How heavy-chain and light-chain mutations play out on a cytokinin-activating enzyme

The most distinctive feature of this site is a tryptophan exposed on a helix, with acidic residues on one side and a greasy loop on the other. It belongs to cytokinin riboside 5'-monophosphate phosphoribohydrolase from a rosid plant, an enzyme that releases active cytokinin hormones. The binder is an antibody Fv, a heavy-chain and a light-chain variable domain, each numbered sequentially from its first residue.

Target sequence: MHQRKAEMAKHSDAFIALPGGYGTLEELLEVITWAQLGIHDKPVGLLNVDGYYNTFLTFIDKAVEEGFISPKARHIIVSAPTAKDLVKKMEEAKRKE

Starting Fv, heavy chain then light chain: VH: QVQLVQSGAEVKKPGSSVKVSCKASGGTFRIRALSWVRQAPGQGLEWMGWILIILRMTNYAQKFQGRVIITADESSNTAYMELNSLKSEDTAVYYCAKYSIFGDGSSPGNQVLVLDIWGQGTMVTVSS VL: DIVLTQTPLSLPVSLGDQASISCRSSQSDLDEDGNNDFHWYLQKPGQSPKLLIYKASNRASGVPDRFSGSGSGTDFTLKISRVEAEDLGVYFCSQVMGYHRITFGAGTKLELK

In silico complex, binder last:
Amino acid sequence: MHQRKAEMAKHSDAFIALPGGYGTLEELLEVITWAQLGIHDKPVGLLNVDGYYNTFLTFIDKAVEEGFISPKARHIIVSAPTAKDLVKKMEEAKRKE
Amino acid sequence: QVQLVQSGAEVKKPGSSVKVSCKASGGTFRIRALSWVRQAPGQGLEWMGWILIILRMTNYAQKFQGRVIITADESSNTAYMELNSLKSEDTAVYYCAKYSIFGDGSSPGNQVLVLDIWGQGTMVTVSS
Amino acid sequence: DIVLTQTPLSLPVSLGDQASISCRSSQSDLDEDGNNDFHWYLQKPGQSPKLLIYKASNRASGVPDRFSGSGSGTDFTLKISRVEAEDLGVYFCSQVMGYHRITFGAGTKLELK
Repeated sequence: MHQRKAEMAKHSDAFIALPGGYGTLEELLEVITWAQLGIHDKPVGLLNVDGYYNTFLTFIDKAVEEGFISPKARHIIVSAPTAKDLVKKMEEAKRKE
Repeated sequence: QVQLVQSGAEVKKPGSSVKVSCKASGGTFRIRALSWVRQAPGQGLEWMGWILIILRMTNYAQKFQGRVIITADESSNTAYMELNSLKSEDTAVYYCAKYSIFGDGSSPGNQVLVLDIWGQGTMVTVSS
Repeated sequence: DIVLTQTPLSLPVSLGDQASISCRSSQSDLDEDGNNDFHWYLQKPGQSPKLLIYKASNRASGVPDRFSGSGSGTDFTLKISRVEAEDLGVYFCSQVMGYHRITFGAGTKLELK
């Protein structure tokens, strides 16, 4: 628990959000917003343990459907249920650049 | 009101280094993203680089790559710019400037990042 | 690399005059969504720059309505309908490119005749 901020900062070419509350969501949305505004192109990872982020991802998909978030900006977020799968997906997202 | 307060003027010799600080104060504002911009006497503005503090990510203008290091200390709400291997042409006022997001967030593409709040500037003089 | 060419470099005026400052970019500033990433700053004597106009035409908070910005693509204009003493200083245009790399024009000094 005390190491969550250190975990998120330890991957210099990526940002990974672990399950968390408002503080995690604030940092997550901040990093997503900067990618949307084009200042960086790093993928943003969500570690979706036991479907913790399912409702959040559904809300983001609704925002895309309603036109508040572009389909391109939706792909800033990469999610997976395990760390192994998440790292693999994030590496694949970086290579497509 | 948010303010950016920079460290005081410095006189340096060629070949040395300088480290300028930029502290945010006023209210509960936290520095999140910040650029450094310099201005030689009688000249225009020259962008040096930016930092995204939460990501510890920097991007430097090509001219300064290898000589500039931009860092931040989240606990003190302070950013730093260090310029190494100083030359006489590095004599300038150095500004920090904070990004703000302007525009309507209801539609894609309506928002923009803009340098909004600037520090008071730090004069760095490089002379033998 | 973007080059921003401001004209004139010096603009002598009398108080009450209309003033017009031009900035031409070597590359269009329009992004994928058609938005400008072009801005104007004013640096008054002895002060740091202050944001005046963002996205080519939007006045920053507290900027009087005698200031107006226009243009898109490569040609941008800043107008002051009636110059006041507090408007004197150096005006810089700015354009932002990918990964938020920033270029400034050389500046236009608005000064009394």

The tryptophan is the target's W34. Around it lie E26, E27 and E30 on the helix, and L37, I39 and H40 just beyond; F15 and the G67 to S70 loop complete the surface. The heavy chain covers most of this, while the light chain reaches G38 to D41 and K72. Everything here, structures and outcomes alike, comes from computation, and no experiment has yet checked any of it. Each round mutates the parent sequence, meaning the best design so far, and its mutations are carried forward only if the result is predicted to be better.

The first round makes the heavy-chain mutations L55I and S106A. Together they are expected to leave the complex with the target about unchanged, so the parent sequence stays. In CDR-H2, I55 keeps L55's packing on the target's F15, V31 and H40. In CDR-H3, A106 has only a slight contact with F68, where S106 packed. Isoleucine is the same size as leucine and equally apolar, which probably explains the easy exchange at 55.

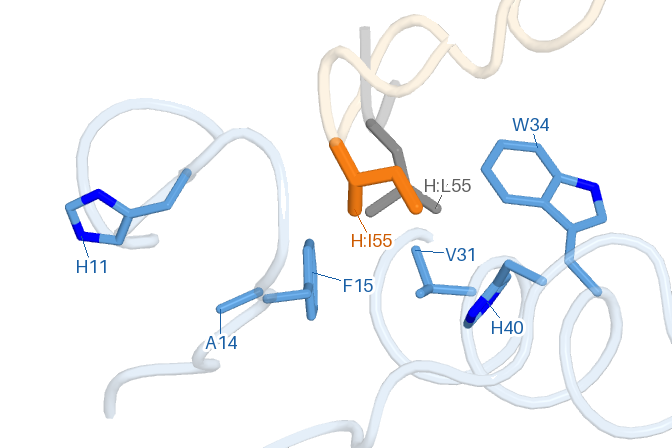
Heavy-chain L55I, old side chain gray and new one orange, with target residues in blue including F15, V31, W34 and H40. Only one of the repeated predictions is pictured each time, with dashes for its possible hydrogen bonds; some don't hold up in repeat predictions, and the text doesn't count them.

Next come heavy-chain P108A and light-chain H100G. In terms of predicted binding, the pair is a step backward from the parent sequence, which is retained. P108, in CDR-H3, packs on the target's G67, F68, I69 and S70; A108 keeps S70 and gains a backbone H-bond with G67. Light-chain H100, in CDR-L3, packs on I39, and G100 leaves only a faint contact there. Both new side chains are smaller, so lost apolar surface is a likely cause, though the two can't be separated.

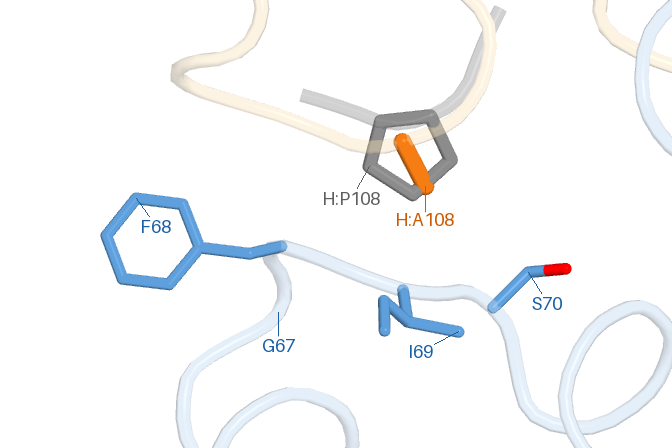
Heavy-chain P108A beside the target's G67, F68, I69 and S70.

The following round pairs heavy-chain P108Q with Q111I, both in CDR-H3. Predicted binding by this variant trails that of the parent sequence by a wide margin, and neither mutation is kept. P108 starts with its packing on the G67 to S70 loop, and Q111 with only light contact to Q36 and L37. The new complex isn't modelled reliably enough to read its contacts. Polar glutamine may suit the greasy F68 and I69 poorly, but Q111I could share the blame.

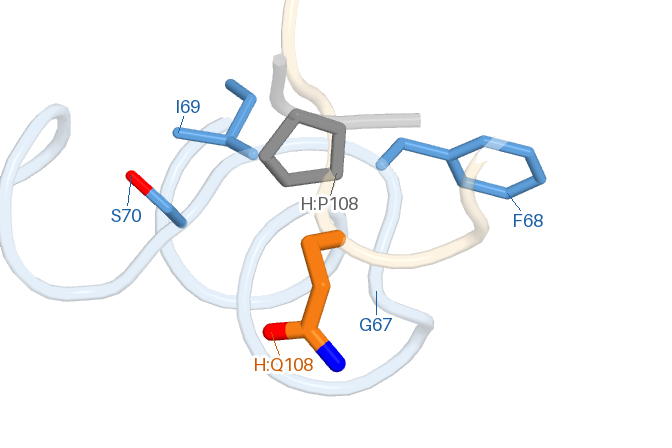
Heavy-chain P108Q beside the target's G67, F68, I69 and S70.

Heavy-chain P108A returns, now with Q111M. The pair is expected to weaken the complex with the target greatly, and the parent sequence stands. The same proline packing is at stake, along with Q111's light touch on Q36 and L37. Again the modelled pose is too uncertain to show what replaces them, so the contacts don't explain the size of the drop.

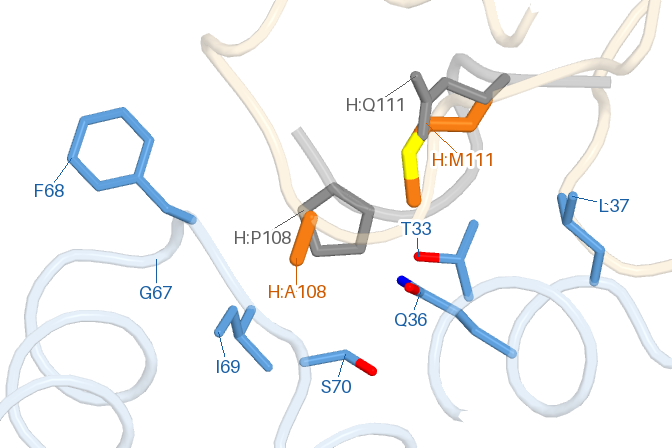
Heavy-chain P108A and Q111M, with target residues including Q36, L37, F68 and I69.

Heavy-chain S106Y and light-chain H100K are tried together. In terms of predicted binding, they are neither a clear gain nor a loss relative to the parent sequence, and they are not carried forward. Y106 still packs on the target's F68. Light-chain K100 keeps I39, adds G38 and makes an H-bond to the backbone of L37, while heavy-chain L52 loses its packing on I39. The new and lost contacts may roughly cancel.

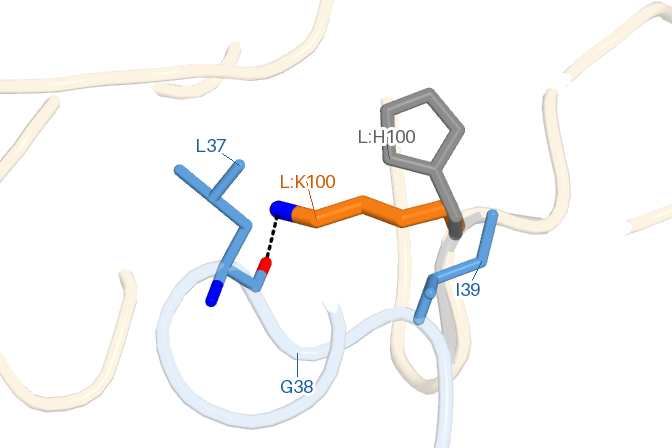
Light-chain H100K beside the target's L37, G38 and I39.

Three mutations follow: heavy-chain I54H, light-chain E32D and light-chain Y99W. Predicted binding by the triple variant falls far behind that of the parent sequence, which remains. I54, in CDR-H2, packs on the target's E27, V31 and W34. Light-chain E32, in CDR-L1, forms a salt bridge with K72, and light-chain Y99, in CDR-L3, bonds to D41 and, through its backbone, to G38. No trustworthy pose emerges for the variant, so the damage can't be assigned to one position.

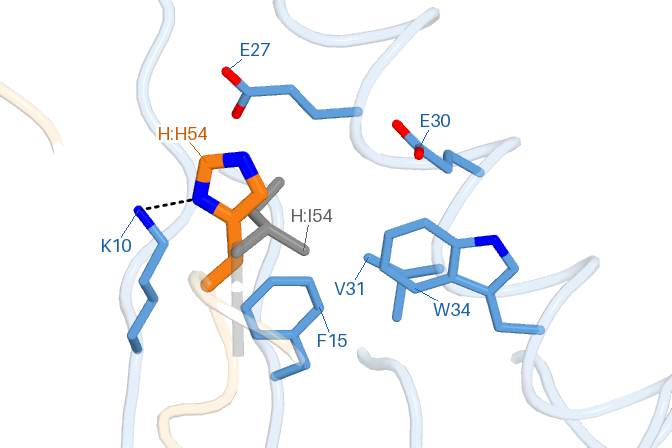
Heavy-chain I54H, with target residues including F15, E27, V31 and W34.

Heavy-chain M57Y, Y99L and S106Q form the next set. They are expected to weaken the complex with the target, and the parent sequence is unchanged. Y57 holds M57's packing on H40 and K42. L99 gains just a faint contact with I39, where heavy-chain Y99 had no steady one, and Q106 loses most of its hold on F68. Light-chain Y99 also loses its H-bond to D41. Small losses at several places may add up, but no single mutation stands out.

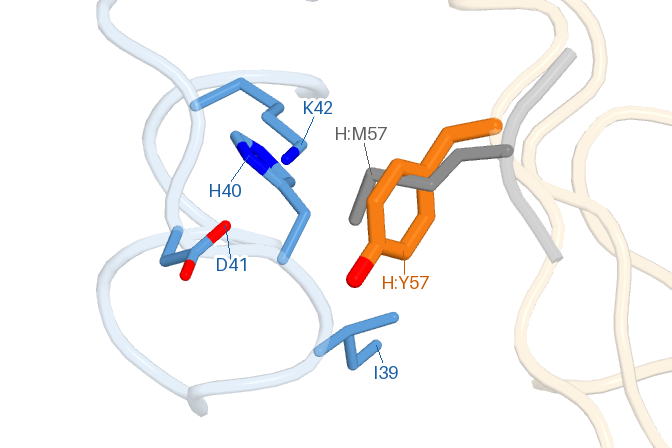
Heavy-chain M57Y beside the target's I39, H40, D41 and K42.

Heavy-chain R32Q and Y99F come next. In terms of predicted binding, the pair is an improvement over the parent sequence and becomes the new parent. R32, in CDR-H1, gives up salt bridges with E26 and E30, and Q32 only grazes W34. Yet neighboring R30 now forms a salt bridge with E27, and heavy-chain F99 packs on I39, which Y99 did not. Phenylalanine is less polar than tyrosine, a plausible fit for I39, though the two mutations aren't separated.

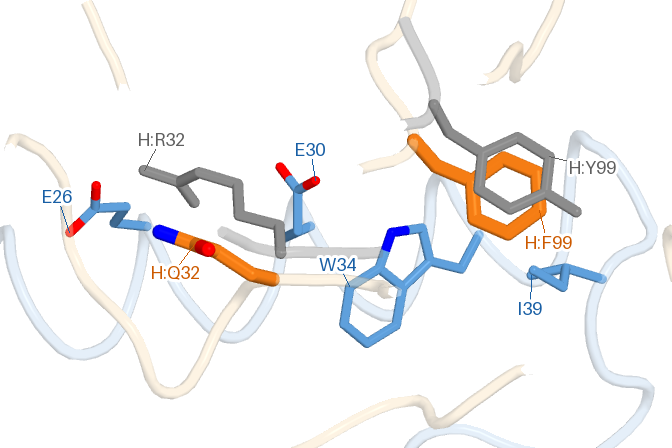
Heavy-chain R32Q and Y99F, with the target's E26, E30, W34 and I39.

On this new parent, heavy-chain S107G is combined with light-chain Y99G. Predicted binding by the variant trails that of the parent sequence heavily, so both are dropped. G107 touches F68 as lightly as S107 did. Light-chain G99, however, loses every steady contact: the packing on H40 and D41, the H-bond to D41 and the backbone H-bond with G38. Glycine has no side chain to fill that space, the likeliest reason for the fall.

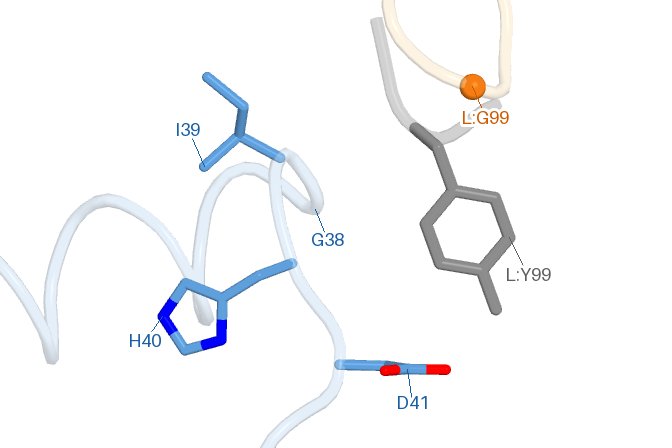
Light-chain Y99G beside the target's G38, I39, H40 and D41.

Heavy-chain Q32D then joins light-chain Y99W. The pair is expected to weaken the complex with the target severely, and the parent sequence holds. Light-chain W99 still packs on H40 and D41 but loses both H-bonds. Heavy-chain D32 has no steady contact, and its negative charge sits in a region rich in the target's glutamates, so repulsion may contribute. Which mutation costs more is unknown.

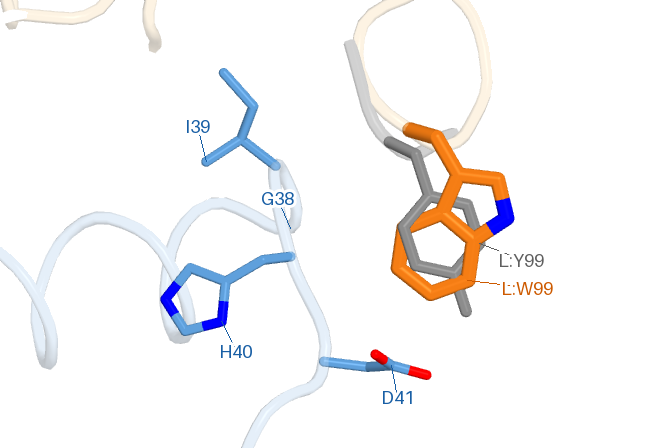
Light-chain Y99W beside the target's G38, I39, H40 and D41.

Heavy-chain P108A and Q111M are now tested with light-chain Y99G. In terms of predicted binding, the trio is a large step backward from the parent sequence, which stays. A108 leaves F68, I69 and S70 and packs on Q36 instead, while M111 keeps Q111's packing on L37. Light-chain G99 again has no steady contact. The loss of side-chain bulk at 108 and 99 is a reasonable suspect, with the share of each unresolved.

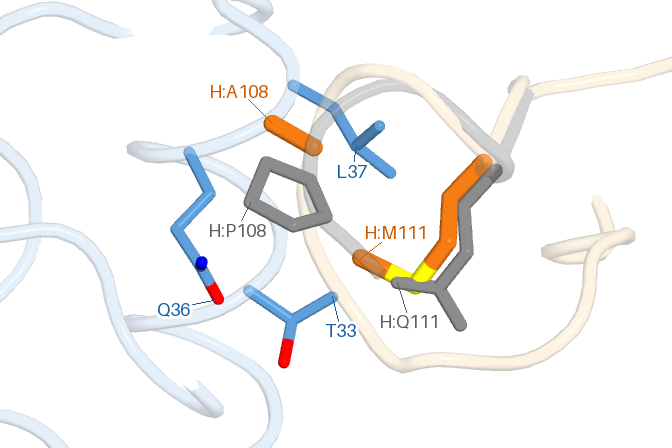
Heavy-chain P108A and Q111M, the old binder laid onto the new pose, with the target's T33, Q36 and L37.

Heavy-chain Q32V, A33D and S106T are introduced together. Predicted binding by this variant is far below that of the parent sequence, and none is retained. V32 gains packing on E30 and W34, and T106 keeps F68. But A33, which packs on W34, becomes a D33 with no steady contact, and R30 loses its salt bridge with E27. A charged aspartate is probably a poor substitute for alanine against the tryptophan.

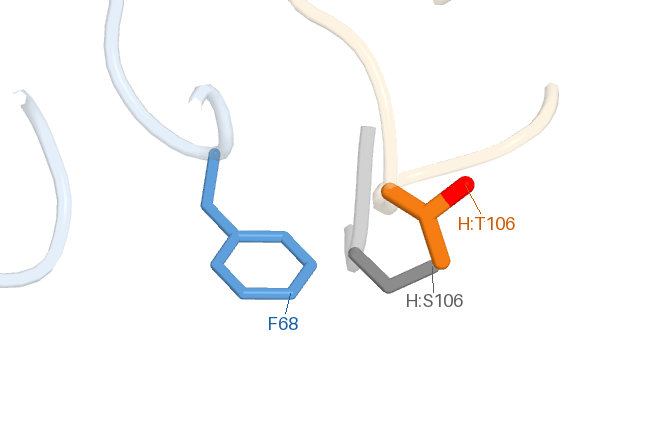
Heavy-chain S106T beside the target's F68.

Heavy-chain Q32M and S107R are combined with light-chain D33Y. The set is expected to strengthen the complex with the target, and all three mutations enter the parent sequence. M32 only grazes W34, as Q32 did, and light-chain Y33 just reaches S70. The clearest change is R107, which makes H-bonds to the backbone of E66 and G67 and packs on F68. Its long, polar-tipped side chain may explain the gain, even though light-chain Y99 loses its backbone H-bond with G38.

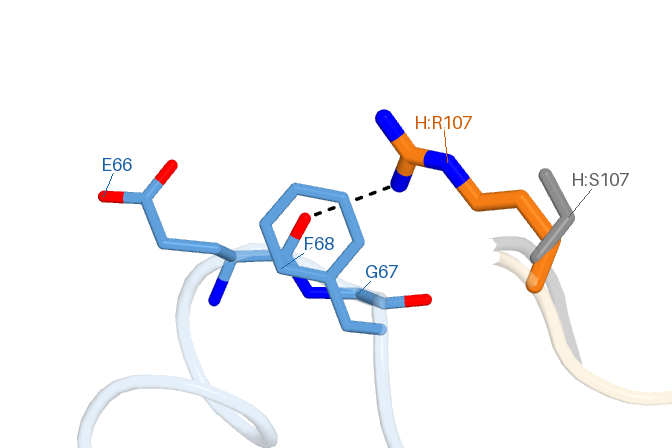
Heavy-chain S107R beside the target's E66, G67 and F68.

Heavy-chain I54R and L55A now accompany light-chain Y99T. In terms of predicted binding, they are a large step backward from the parent sequence, which is kept. R54 forms a salt bridge with E27 but loses I54's packing on F15 and W34, and R30 loses its own bridge to E27. A55 keeps only F15, and light-chain T99 has only faint contacts. The lost apolar packing likely outweighs the new charge pair.

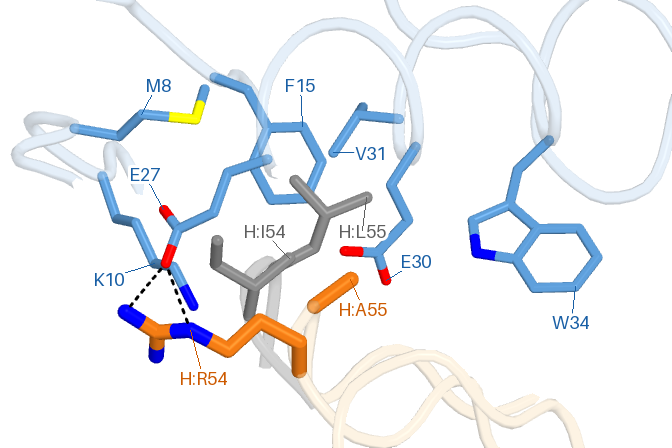
Heavy-chain L55A and I54R, with target residues including F15, E27, V31 and W34.

Another round sets heavy-chain I54D, M57E and Q111Y. Predicted binding by the variant lags far behind that of the parent sequence, which continues. I54 packs on F15, E27 and W34, and M57 on D13, H40 and K42; Q111 makes only light contacts. The variant's pose is too uncertain to interpret, but an aspartate at 54 would put negative charge near E27, a likely mismatch.

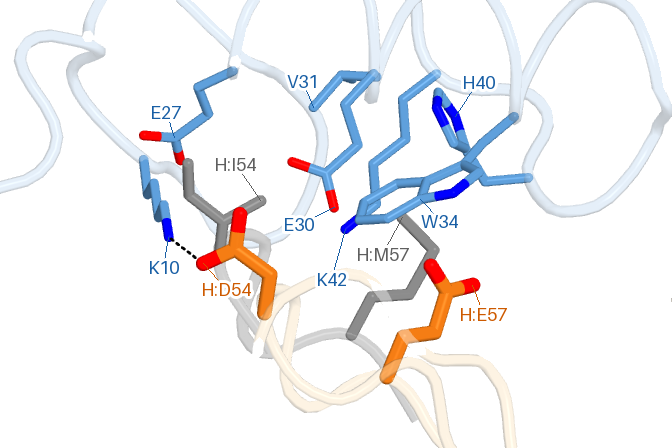
Heavy-chain I54D and M57E, with target residues including E27, W34, H40 and K42.

Heavy-chain L52H, S106D and L113T follow. They are expected to weaken the complex with the target markedly, so the parent sequence remains. L52 packs on W34, I39 and H40, and L113 on W34, L37 and I39, while S106 merely brushes F68. The model gives no dependable view of the replacements. All three are more polar or smaller than the leucines' apolar surroundings seem to favor, but their effects are not separated.

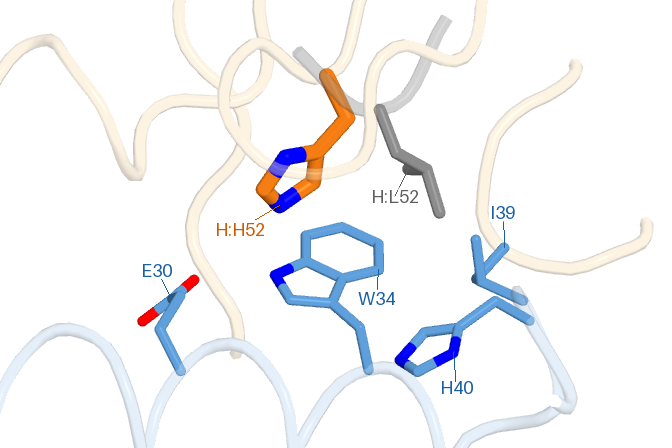
Heavy-chain L52H beside the target's E30, W34, I39 and H40.

Heavy-chain L55R and L113H are paired. In terms of predicted binding, this is a large step backward from the parent sequence, which is unaltered. R55 gains H-bonds to H40 and to the backbone of P43, but loses F15 and W34. H113 loses I39, as does heavy-chain F99, and A33 loses W34. The new polar contacts apparently don't repay the lost apolar ones.

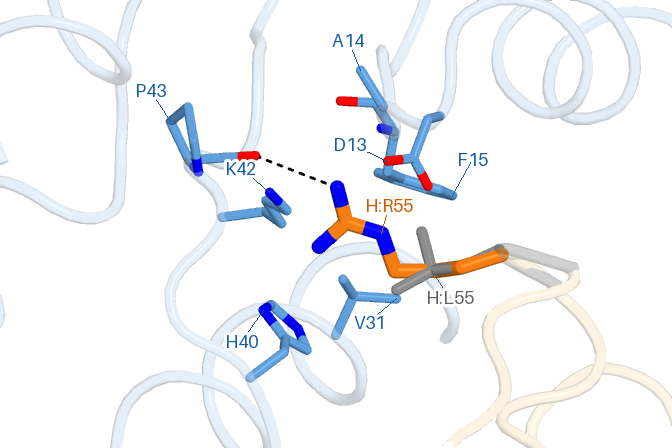
Heavy-chain L55R, with target residues including F15, V31, H40 and P43.

Heavy-chain I54T and I101L are joined by light-chain Y99M. Predicted binding by the variant trails that of the parent sequence by a wide margin, and the parent stands. T54 keeps F15 and W34 but loses E27; L101 shifts from L37 to T33. Light-chain M99 still packs on H40 and D41 without the H-bond to D41. Methionine can't form that bond through its side chain, one possible reason among three mutations.

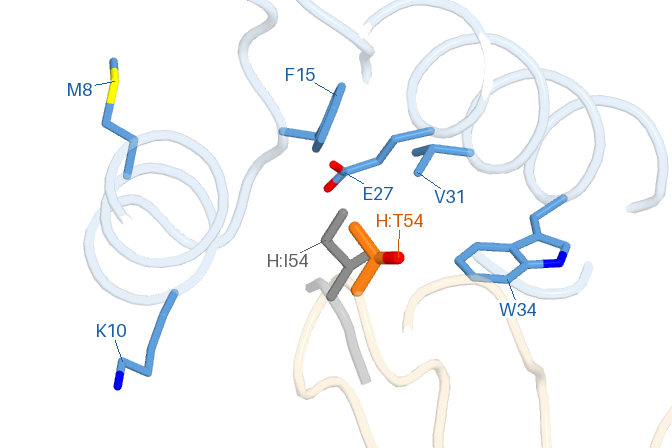
Heavy-chain I54T, with target residues including F15, E27, V31 and W34.

The best design overall is therefore the parent that emerged from the Q32M, S107R and D33Y round. It differs from the start by heavy-chain R32M, Y99F and S107R and light-chain D33Y, and is predicted to bind far better than the starting Fv.

Final design, heavy chain then light chain: VH: QVQLVQSGAEVKKPGSSVKVSCKASGGTFRIMALSWVRQAPGQGLEWMGWILIILRMTNYAQKFQGRVIITADESSNTAYMELNSLKSEDTAVYYCAKFSIFGDGSRPGNQVLVLDIWGQGTMVTVSS VL: DIVLTQTPLSLPVSLGDQASISCRSSQSDLDEYGNNDFHWYLQKPGQSPKLLIYKASNRASGVPDRFSGSGSGTDFTLKISRVEAEDLGVYFCSQVMGYHRITFGAGTKLELK

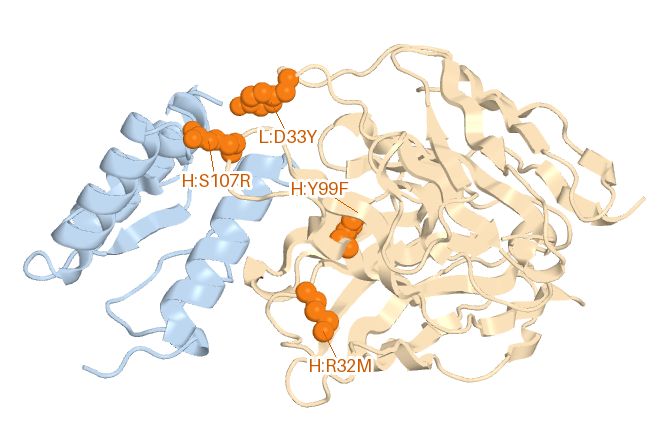
The whole final complex, target pale blue and binder pale orange, with side chains that differ from the start as orange spheres.

What the predictions favor is a greasy heavy-chain center with a few well-placed polar contacts at its edge. Heavy-chain L52, I54, L55 and L113 cover F15, W34, L37 and I39, and want apolar side chains of similar size: L55I is tolerated, while polar, charged or much smaller replacements at these positions all appear in much weaker variants. A33 should stay small and uncharged against W34. Heavy-chain F99 suits I39, and P108 seems worth keeping on the F68 loop, since every variant that changes it does worse.

At the edges, R107 suits the backbone at E66 and G67, and R30 can pair with E27. Position 32 does not need its original arginine, but acidic residues facing the helix glutamates look unwise. Light-chain Y99 seems best left as tyrosine over H40 and D41, as G, W, T and M all appear in far weaker variants. Heavy-chain 106 is more forgiving, taking alanine or tyrosine with little change. Most of these mutations were tested in company, so the lessons on single positions remain tentative.